# Changing a minibinder against a sulfur carrier protein

The target is the molybdopterin synthase sulfur carrier subunit from Gammaproteobacteria.

Target sequence: MARVIMNSFLRDALGDAGSTLDPAGNLEIPVTSMRGLFTALDAEYPGCRNALSSAAVAIDGDIYTDALIEPLNETSEVVFIPAIEGG

Starting binder: SRLLLILKIQYKISKVTNRASQYANKKFSGLPKEVMKRFTKFLDNVVDDIYDRQMELVKNGSEEELKKFLESIEDEIMTKAKKFVDKELKLHN

Predicted structure:
Amino acid sequence: MARVIMNSFLRDALGDAGSTLDPAGNLEIPVTSMRGLFTALDAEYPGCRNALSSAAVAIDGDIYTDALIEPLNETSEVVFIPAIEGG
Amino acid sequence: SRLLLILKIQYKISKVTNRASQYANKKFSGLPKEVMKRFTKFLDNVVDDIYDRQMELVKNGSEEELKKFLESIEDEIMTKAKKFVDKELKLHN
């Protein structure tokens, strides 16, 4: 299970259902890639892939601005980071 | 680079607030859900203040000032979170 760390940005990105999530709880999702993670999250929380599309991602503390191809495993920790710079 | 440092600050905020929330949730075990909801709102306000200060540093701060900010935010968040938790626990004694 890849582990997605809860933060306020993620809660907002998950829409109405996200506002009911336990702020102390993380999501455990059985995926092996970031592409798989986006797919699984959007299936459960429709629209979140679009909401997260411009976010940076930390995987085990390594920060990627484009993480789509990155693999995930059972110990992976994922943090979505809001974009600060408009371009 | 400045961008990486800005992203590291945001990453640190996420990790520390998640840890503070887990701490509070454990301390509030057995209390009404409203207590944890008040904590979450309080913590969101702390984060908003930190975010505002980060934005000022992005506009006007040096890379060294951003590094010092990154180093300071964990202690600030955890200290404020623990004080809030202690106050709430006393109200429910």

Every structure and outcome here comes from computer prediction, and none has been measured in a lab.

1. What do Ser21→Leu, Thr40→Ser and Leu43→Ala do to the starting binder? Computed binding goes up, and this variant becomes the current lead. On the binder's first helix, Ser21 touches only the target's Ala24, while leucine also reaches Pro23, a plausible nonpolar fit for that loop. Binder Gln22 gains a hydrogen bond to the Ala24 backbone. On the second helix, Ser40 keeps threonine's contact with Pro23, and position 43 stays out of the interface. Leu21 is the likeliest contributor, though it is not tested alone.

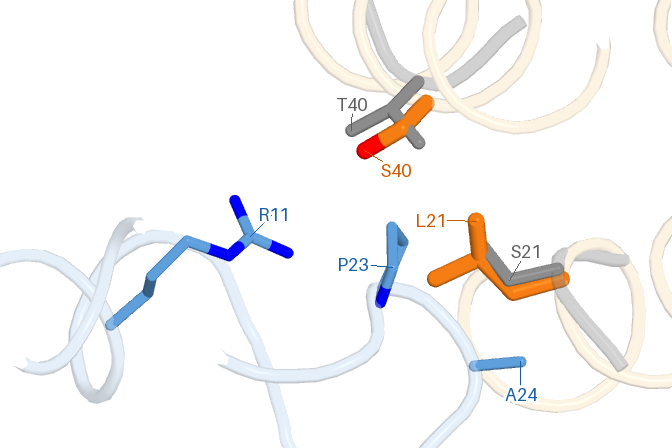
Ser21→Leu and Thr40→Ser near target Arg11, Pro23 and Ala24, with old side chains gray, new ones orange and target residues blue. These views use one predicted model apiece and draw its polar contacts as dashes; only those that persist from model to model count as bonds in the text.

2. How does the lead take Tyr11→Asp, Asn18→Lys and Asp44→Ser? The variant ranks far worse. In the lead, Tyr11 lies against the target's Ala58, Gly61 and Val79, Asn18 touches Ile5 and hydrogen-bonds to Asn26, and Asp44 forms a salt bridge with target Arg11. The variant cannot be placed reliably, so its contacts are unknown. Putting a charge on Tyr11's nonpolar patch is probably costly, but any of the changes could contribute.

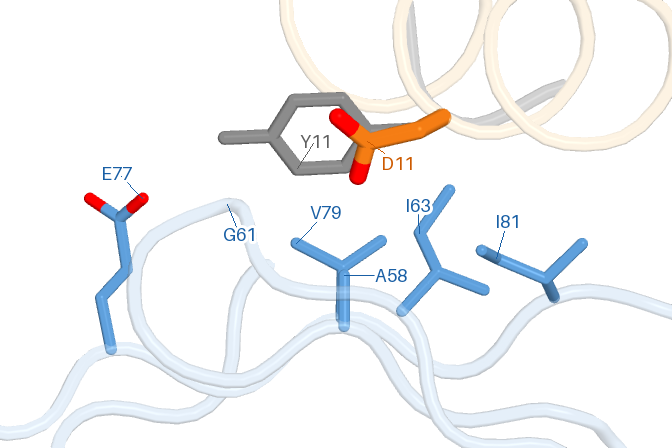
Tyr11→Asp, overlaid on the earlier design's pose, near target Ala58, Gly61, Val79 and Ile81.

3. What about Lys15→Ala, Leu21→Ile and Asp44→Ser? Computed binding drops sharply, with no dependable model of the complex. Alanine and serine cannot form the salt bridges that Lys15 makes with target Glu77 and Asp44 with target Arg11. Isoleucine also reshapes the side chain facing Pro23 and Ala24. Losing the charge pairs together is a reasonable, unproven explanation.

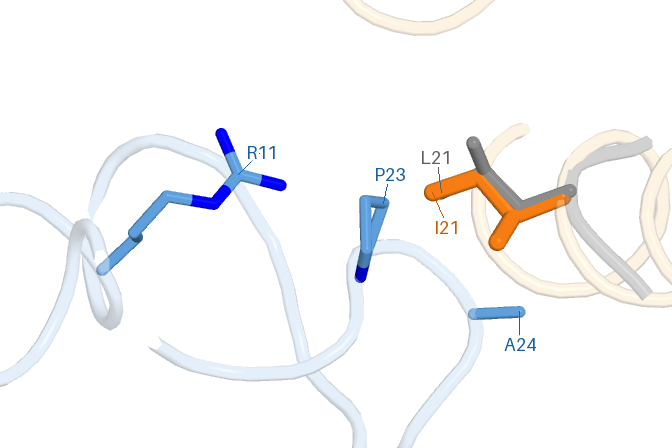
Leu21→Ile, overlaid on the earlier design's pose, with target Arg11, Pro23 and Ala24.

4. Where do Leu7→Ile, Lys8→Arg and Tyr51→Trp leave the design? It ranks worse. Leu7 rests on the target's Ile63, and isoleucine adds Ala56 and Ile81. Lys8 only grazes Ile63, whereas arginine settles against it and hydrogen-bonds to the Gly61 backbone. Position 51 stays at the fringe of target Pro82. The interface looks richer, so the contacts do not explain the decline.

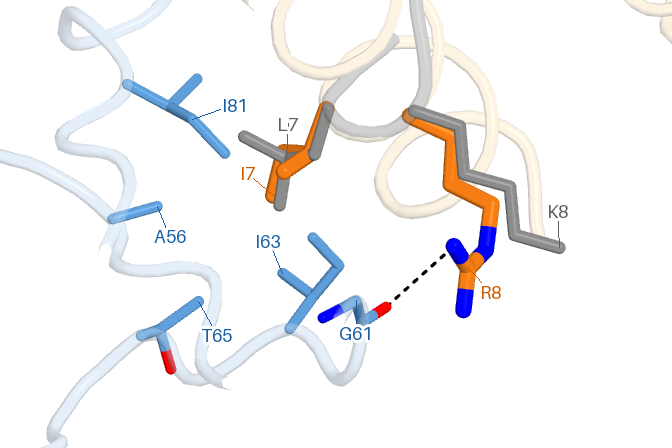
Leu7→Ile and Lys8→Arg beside target Ala56, Gly61, Ile63 and Ile81.

5. Do Ser1→Asn and Glu74→His make a difference? Computed binding is essentially unchanged, and the lead stays. Position 1 is at the binder's tip and position 74 is on its third helix. Neither has a lasting contact with the target before or after, which fits the flat result.

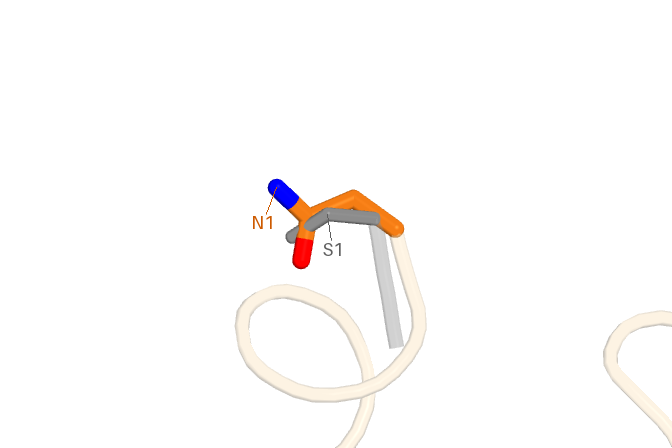
Ser1→Asn, with no target residue near enough to draw.

6. What follows from Lys8→Ser, Leu21→Ile and Gln22→Glu? Computed binding goes down. Position 8 skims target Ile63 either way, but Ile21 keeps only Ala24 and gives up Pro23. Glu22 loses glutamine's contact with Ala24 and its hydrogen bond to that residue's backbone. A charged glutamate cannot donate a hydrogen bond as glutamine's amide can, and a looser hold on this target loop may explain the result.

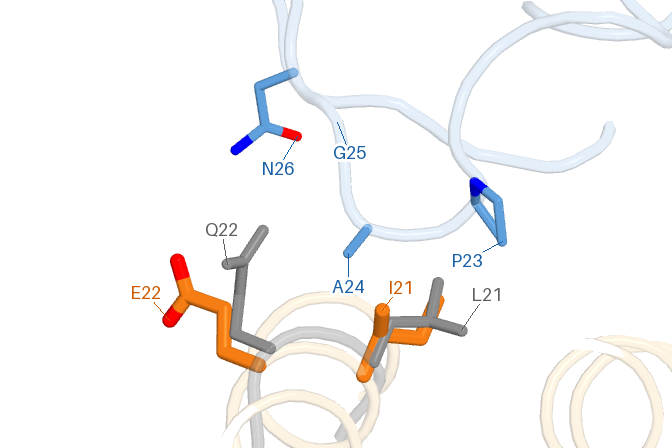
Leu21→Ile and Gln22→Glu by target Pro23, Ala24, Gly25 and Asn26.

7. How do Leu7→Ala and Met36→Leu fare? The variant ranks about level with the lead and is not carried forward. Even alanine at position 7 reaches target Ile63. On the second helix, Leu36 sits against target Pro23, where methionine only brushes Pro23 and Ala24. Binder Asp44 loses its salt bridge to target Arg11. Either these effects offset each other, or neither that bridge nor Leu7's bulk matters much.

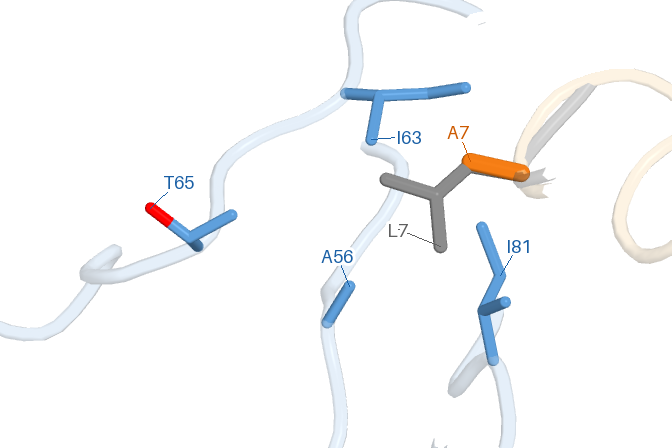
Leu7→Ala near target Ala56, Ile63, Thr65 and Ile81.

8. What happens with Leu4→Met and Gln54→Met? The design ranks better and takes over as the current lead. Leu4 hardly reaches target Ile63, but the longer, flexible methionine lies against it. Gln54, on the second helix, has no regular partner, while Met54 meets target Ile84. Binder Gln10 also gains a hydrogen bond to the backbone of target Pro82. Both methionines plausibly help by covering hydrophobic surface, though their shares cannot be separated.

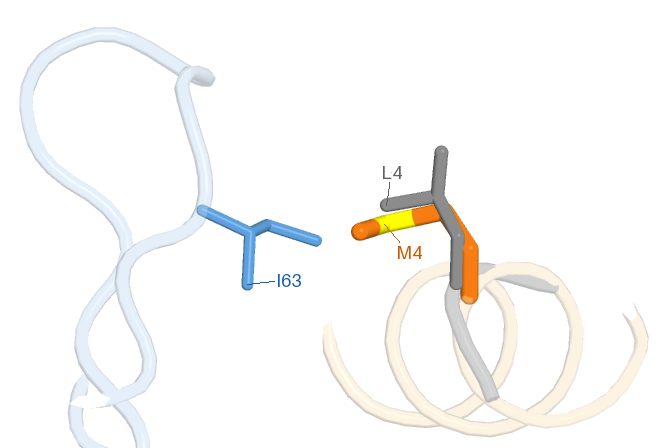
Leu4→Met next to target Ile63.

9. What is the effect of Tyr11→Met with Gln22→Ile? Computed binding falls steeply. Met11 keeps the target's Ala58 and Gly61 and trades Val79 for Ile81, but it lacks tyrosine's broad, rigid ring. Ile22 cannot make glutamine's hydrogen bond to the Ala24 backbone and sits only loosely near Ala24 and Asn26. Binder Lys15 shifts its packing from Glu77 to Val79, and Ser40 leaves Pro23. Nonpolar character alone seems insufficient at one or both positions.

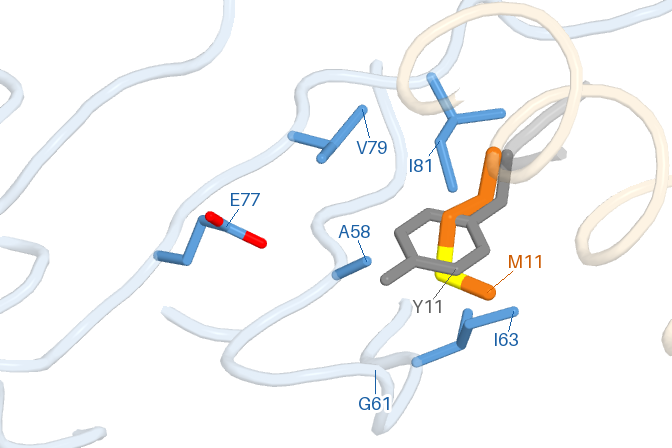
Tyr11→Met among target Ala58, Gly61, Val79 and Ile81.

10. Does the ranking move with Leu3→Asn and Met55→Val? It holds about steady, so the lead is unchanged. Position 3 makes no consistent contact in either form. The shorter Val55 loses methionine's contact with target Ile84, and binder Ser14 no longer nestles against target Asn7. Neither contact appears essential here.

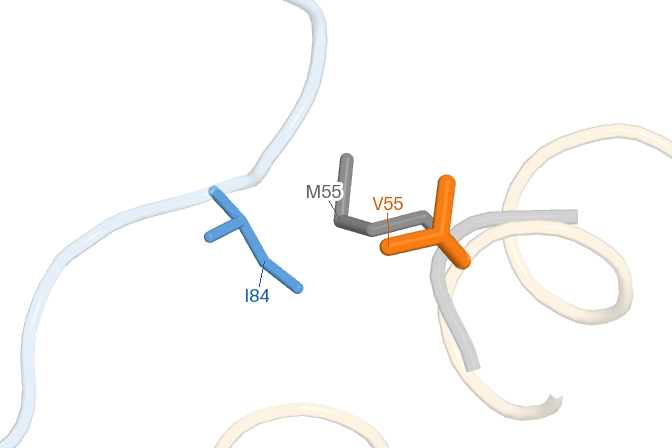
Met55→Val near target Ile84.

11. And what of Lys8→Ile with Met55→Glu? Computed binding stays about where it is, and neither change is kept. Ile8 turns lysine's glancing touch on target Ile63 into a firmer one. Glu55 lets go of target Ile84, and Ser14 again loses its snug fit against Asn7. With valine and glutamate both tolerated, position 55 looks forgiving.

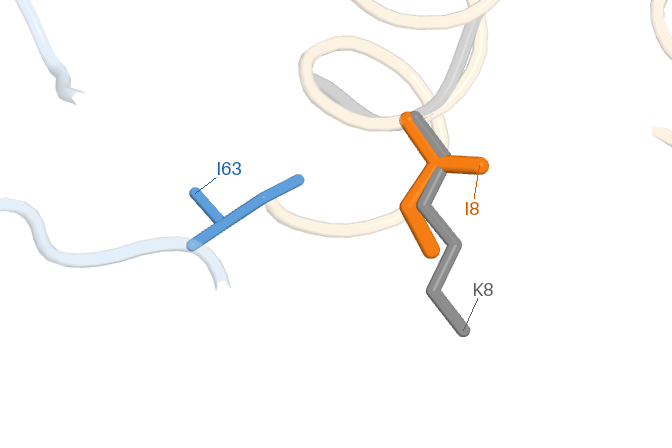
Lys8→Ile beside target Ile63.

12. How does Leu7→Met pair with Ser14→Val? The combination ranks worse. Met7 keeps target Ile63 and extends to Thr65. Val14 still touches target Asn7 and adds Val79, but loses serine's hydrogen bond to Asn7. Binder Leu21 picks up Pro23 as well. A purely nonpolar side chain may be a poor neighbor for Asn7's amide, although the longer residue at position 7 could equally be responsible.

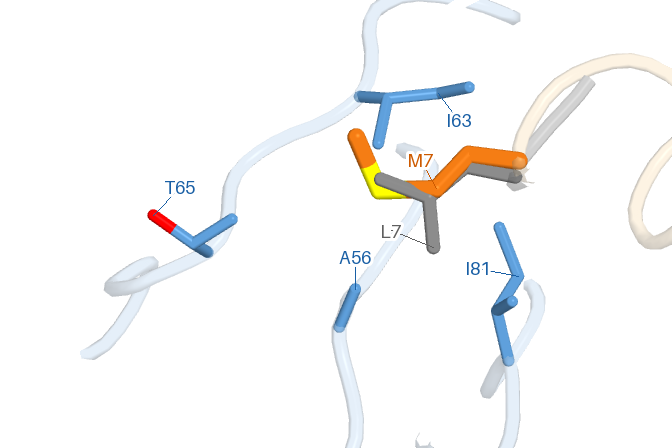
Leu7→Met near target Ala56, Ile63, Thr65 and Ile81.

13. What comes of Met4→Leu, Gln10→Arg and Leu21→Ser? Computed binding goes down by a wide margin. Back at leucine, position 4 loses target Ile63, while the restored Ser21 touches Ala24 as Leu21 does in this lead. Arg10 keeps Ile81 and the backbone hydrogen bond to Pro82, and leans on Pro82, but gives up Ile84. Binder Met55 also leaves Ile84, though Tyr11 gains Ile81. Uncovering Ile63 and Ile84 may be the cost, with no single change clearly at fault.

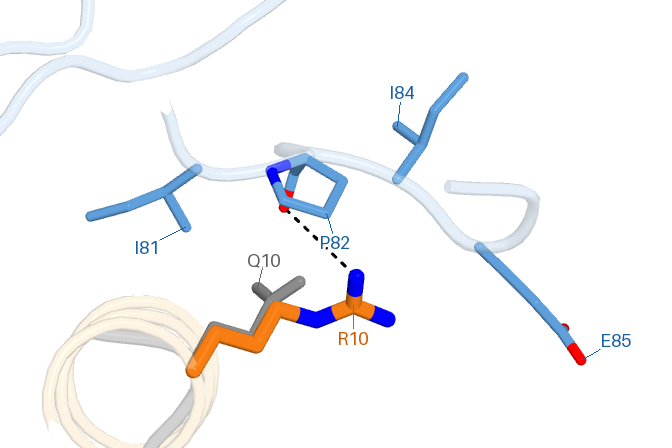
Gln10→Arg alongside target Ile81, Pro82, Ile84 and Glu85.

14. How does the design respond to Leu7→Tyr and Ser14→Gly? It ranks much worse. Tyr7 spreads beyond target Ile63 to Ala56, Thr65 and Ile81, and binder Lys8, Tyr11 and Lys15 gain contacts too. Gly14, however, loses serine's hydrogen bond to target Asn7 and scarcely meets that residue. Glycine also tends to destabilize a helix. That, or crowding from the tyrosine, may outweigh the added contacts.

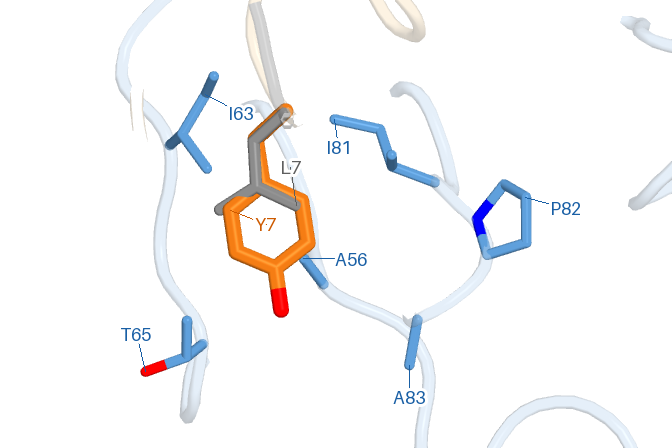
Leu7→Tyr with target Ala56, Ile63, Thr65 and Ile81.

15. What do Asn18→Val and Met36→Trp bring? They bring a large drop in computed binding. Val18 still touches target Ile5 but cannot reproduce asparagine's hydrogen bond to Asn26. Trp36 presses on target Ala24, which methionine only skims. Binder Leu21 gains Pro23, while Asn25 loses Ala24 and Ser40 loses Pro23. The missing hydrogen bond and a bulky ring disturbing the fit at this loop are both plausible causes.

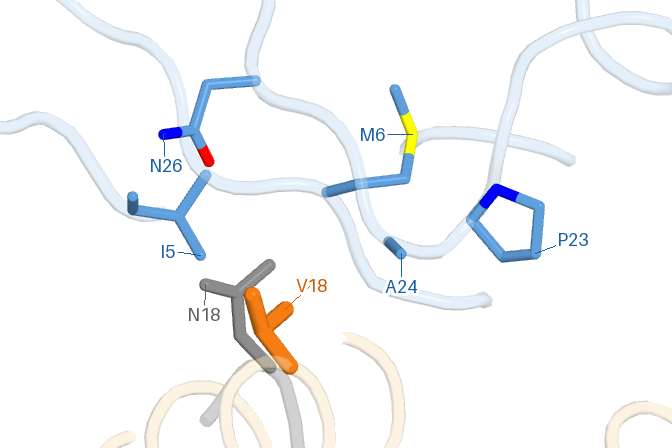
Asn18→Val near target Ile5, Met6 and Asn26.

16. What happens when Leu3→Arg accompanies Ser14→His? Computed binding goes up, making this the current lead. Arg3 only just reaches target Thr65, where leucine has no partner. His14 gives up serine's hydrogen bond to Asn7 but lies against both Asn7 and Pro82. Binder Asn18 gains a hydrogen bond to the Met6 backbone, and Leu21 touches Pro23. Histidine's flat, polar ring seems the likelier contributor, since it suits both an amide and a proline. Serine's hydrogen bond is evidently replaceable.

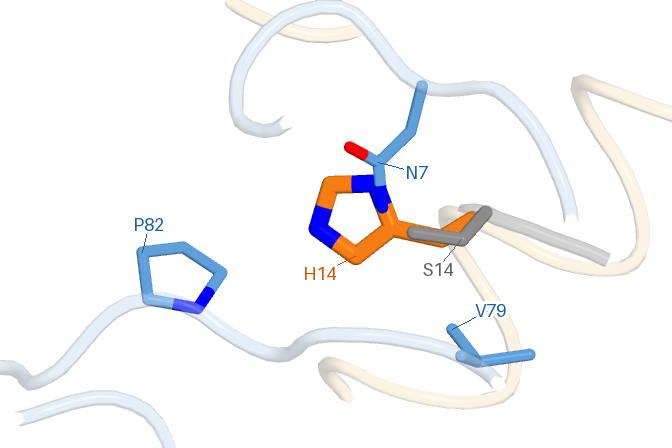
Ser14→His among target Asn7, Val79 and Pro82.

17. Do Lys8→Arg and Asn25→Lys shift the result? The variant ranks about the same, and the lead stands. Arg8 lies closer against target Ile63 than lysine does. Lys25 keeps asparagine's contact with Ala24 and adds a salt bridge to target Asp22, while binder Gln22 loses its packing against Ala24. Exposed salt bridges often add little because water competes for the charges, which may apply here.

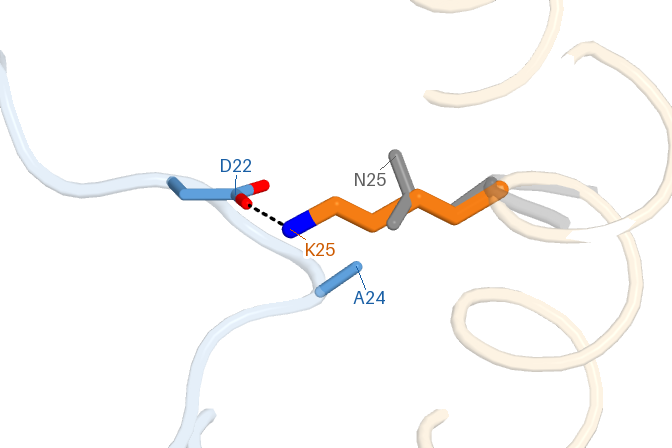
Asn25→Lys near target Asp22 and Ala24.

18. What is the outcome of His14→Ala, Asn18→Asp and Ser40→Leu? Computed binding goes down heavily. Ala14 loses the ring's contact with target Pro82 and only grazes Asn7 and Val79. Asp18 keeps Ile5 but loses the hydrogen bonds to the Met6 backbone and Asn26. Aspartate has nearly the same shape as asparagine, so the amide's ability to donate hydrogen bonds may be what matters. Leu40 touches Pro23 as serine does, while Leu21 loses it. Positions 14 and 18 are the leading suspects.

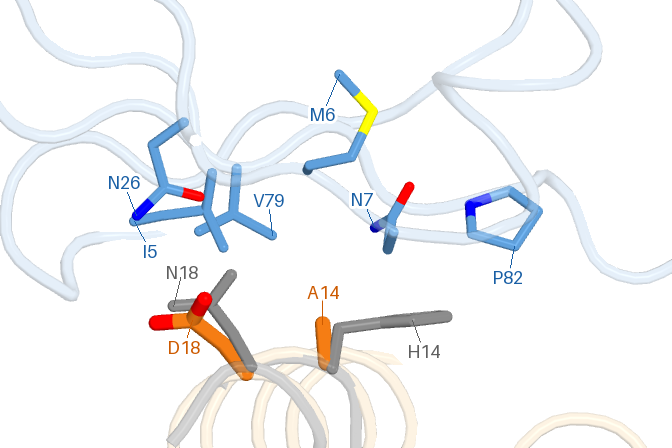
Asn18→Asp and His14→Ala near target Ile5, Met6, Asn7, Asn26 and Pro82.

19. How do Met4→Lys, Tyr11→Arg and Tyr51→His compare with the lead? They rank far worse, and the prediction settles on no trustworthy arrangement. In the lead, Met4 covers target Ile63, Tyr11 covers Ala58, Gly61, Val79 and Ile81, and Tyr51 sits at the edge of Pro82. Placing positive charges on the first two, largely nonpolar, surfaces probably accounts for much of the loss.

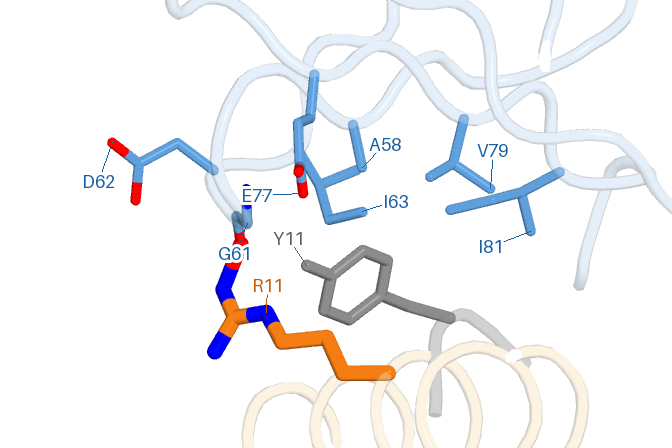
Tyr11→Arg, overlaid on the earlier design's pose, near target Ala58, Gly61, Val79 and Ile81.

The best design overall is variant 16, which ranks far better than the start and has a confidently predicted interface. It carries Leu3→Arg, Leu4→Met, Ser14→His, Ser21→Leu, Thr40→Ser, Leu43→Ala and Gln54→Met.

Final binder: SRRMLILKIQYKIHKVTNRALQYANKKFSGLPKEVMKRFSKFADNVVDDIYDRMMELVKNGSEEELKKFLESIEDEIMTKAKKFVDKELKLHN

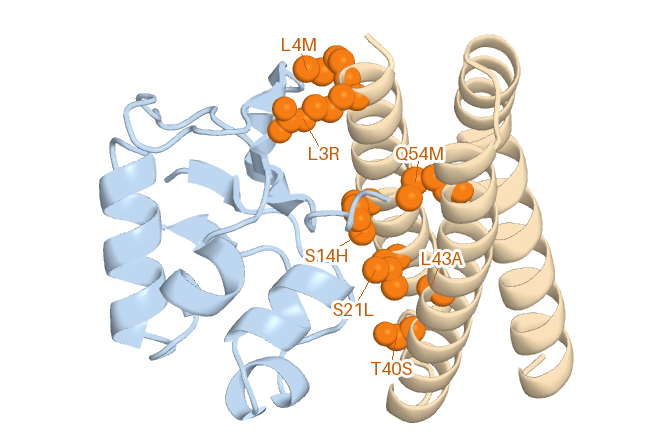
The whole final complex, with the target pale blue, the binder pale orange and side chains that differ from the start as orange spheres.

So what does this target want from a binder? Changes always come in groups here, so each preference is an inference. The predictions favor a first helix that lays nonpolar side chains on the target's hydrophobic surface: Met4 and Leu7 on Ile63, Tyr11 across Ala58, Gly61, Val79 and Ile81, and Leu21 on Pro23 and Ala24. Between them, they favor polar residues that fit their partners closely. His14 lies against Asn7 and Pro82, while the amides of Gln10, Asn18 and Gln22 hydrogen-bond to the backbone at Pro82, Met6 and Ala24, respectively, with Asn18 also reaching Asn26.

Binder Lys15 and Asp44 pair with target Glu77 and Arg11, although one variant loses the Asp44 bridge at no net cost. The second helix adds lighter support through Met36 and Ser40 at Pro23, and Met55 at Ile84. Binder positions 3, 8 and 55 look tolerant.

The predictions argue against replacing Tyr11, Asn18 or Gln22, since every variant that does so ranks lower, and against putting glycine, alanine or valine at position 14. They also give no reason to chase extra contacts for their own sake: isoleucine, methionine and tyrosine at position 7 all touch more of the target, and all appear in variants that rank worse.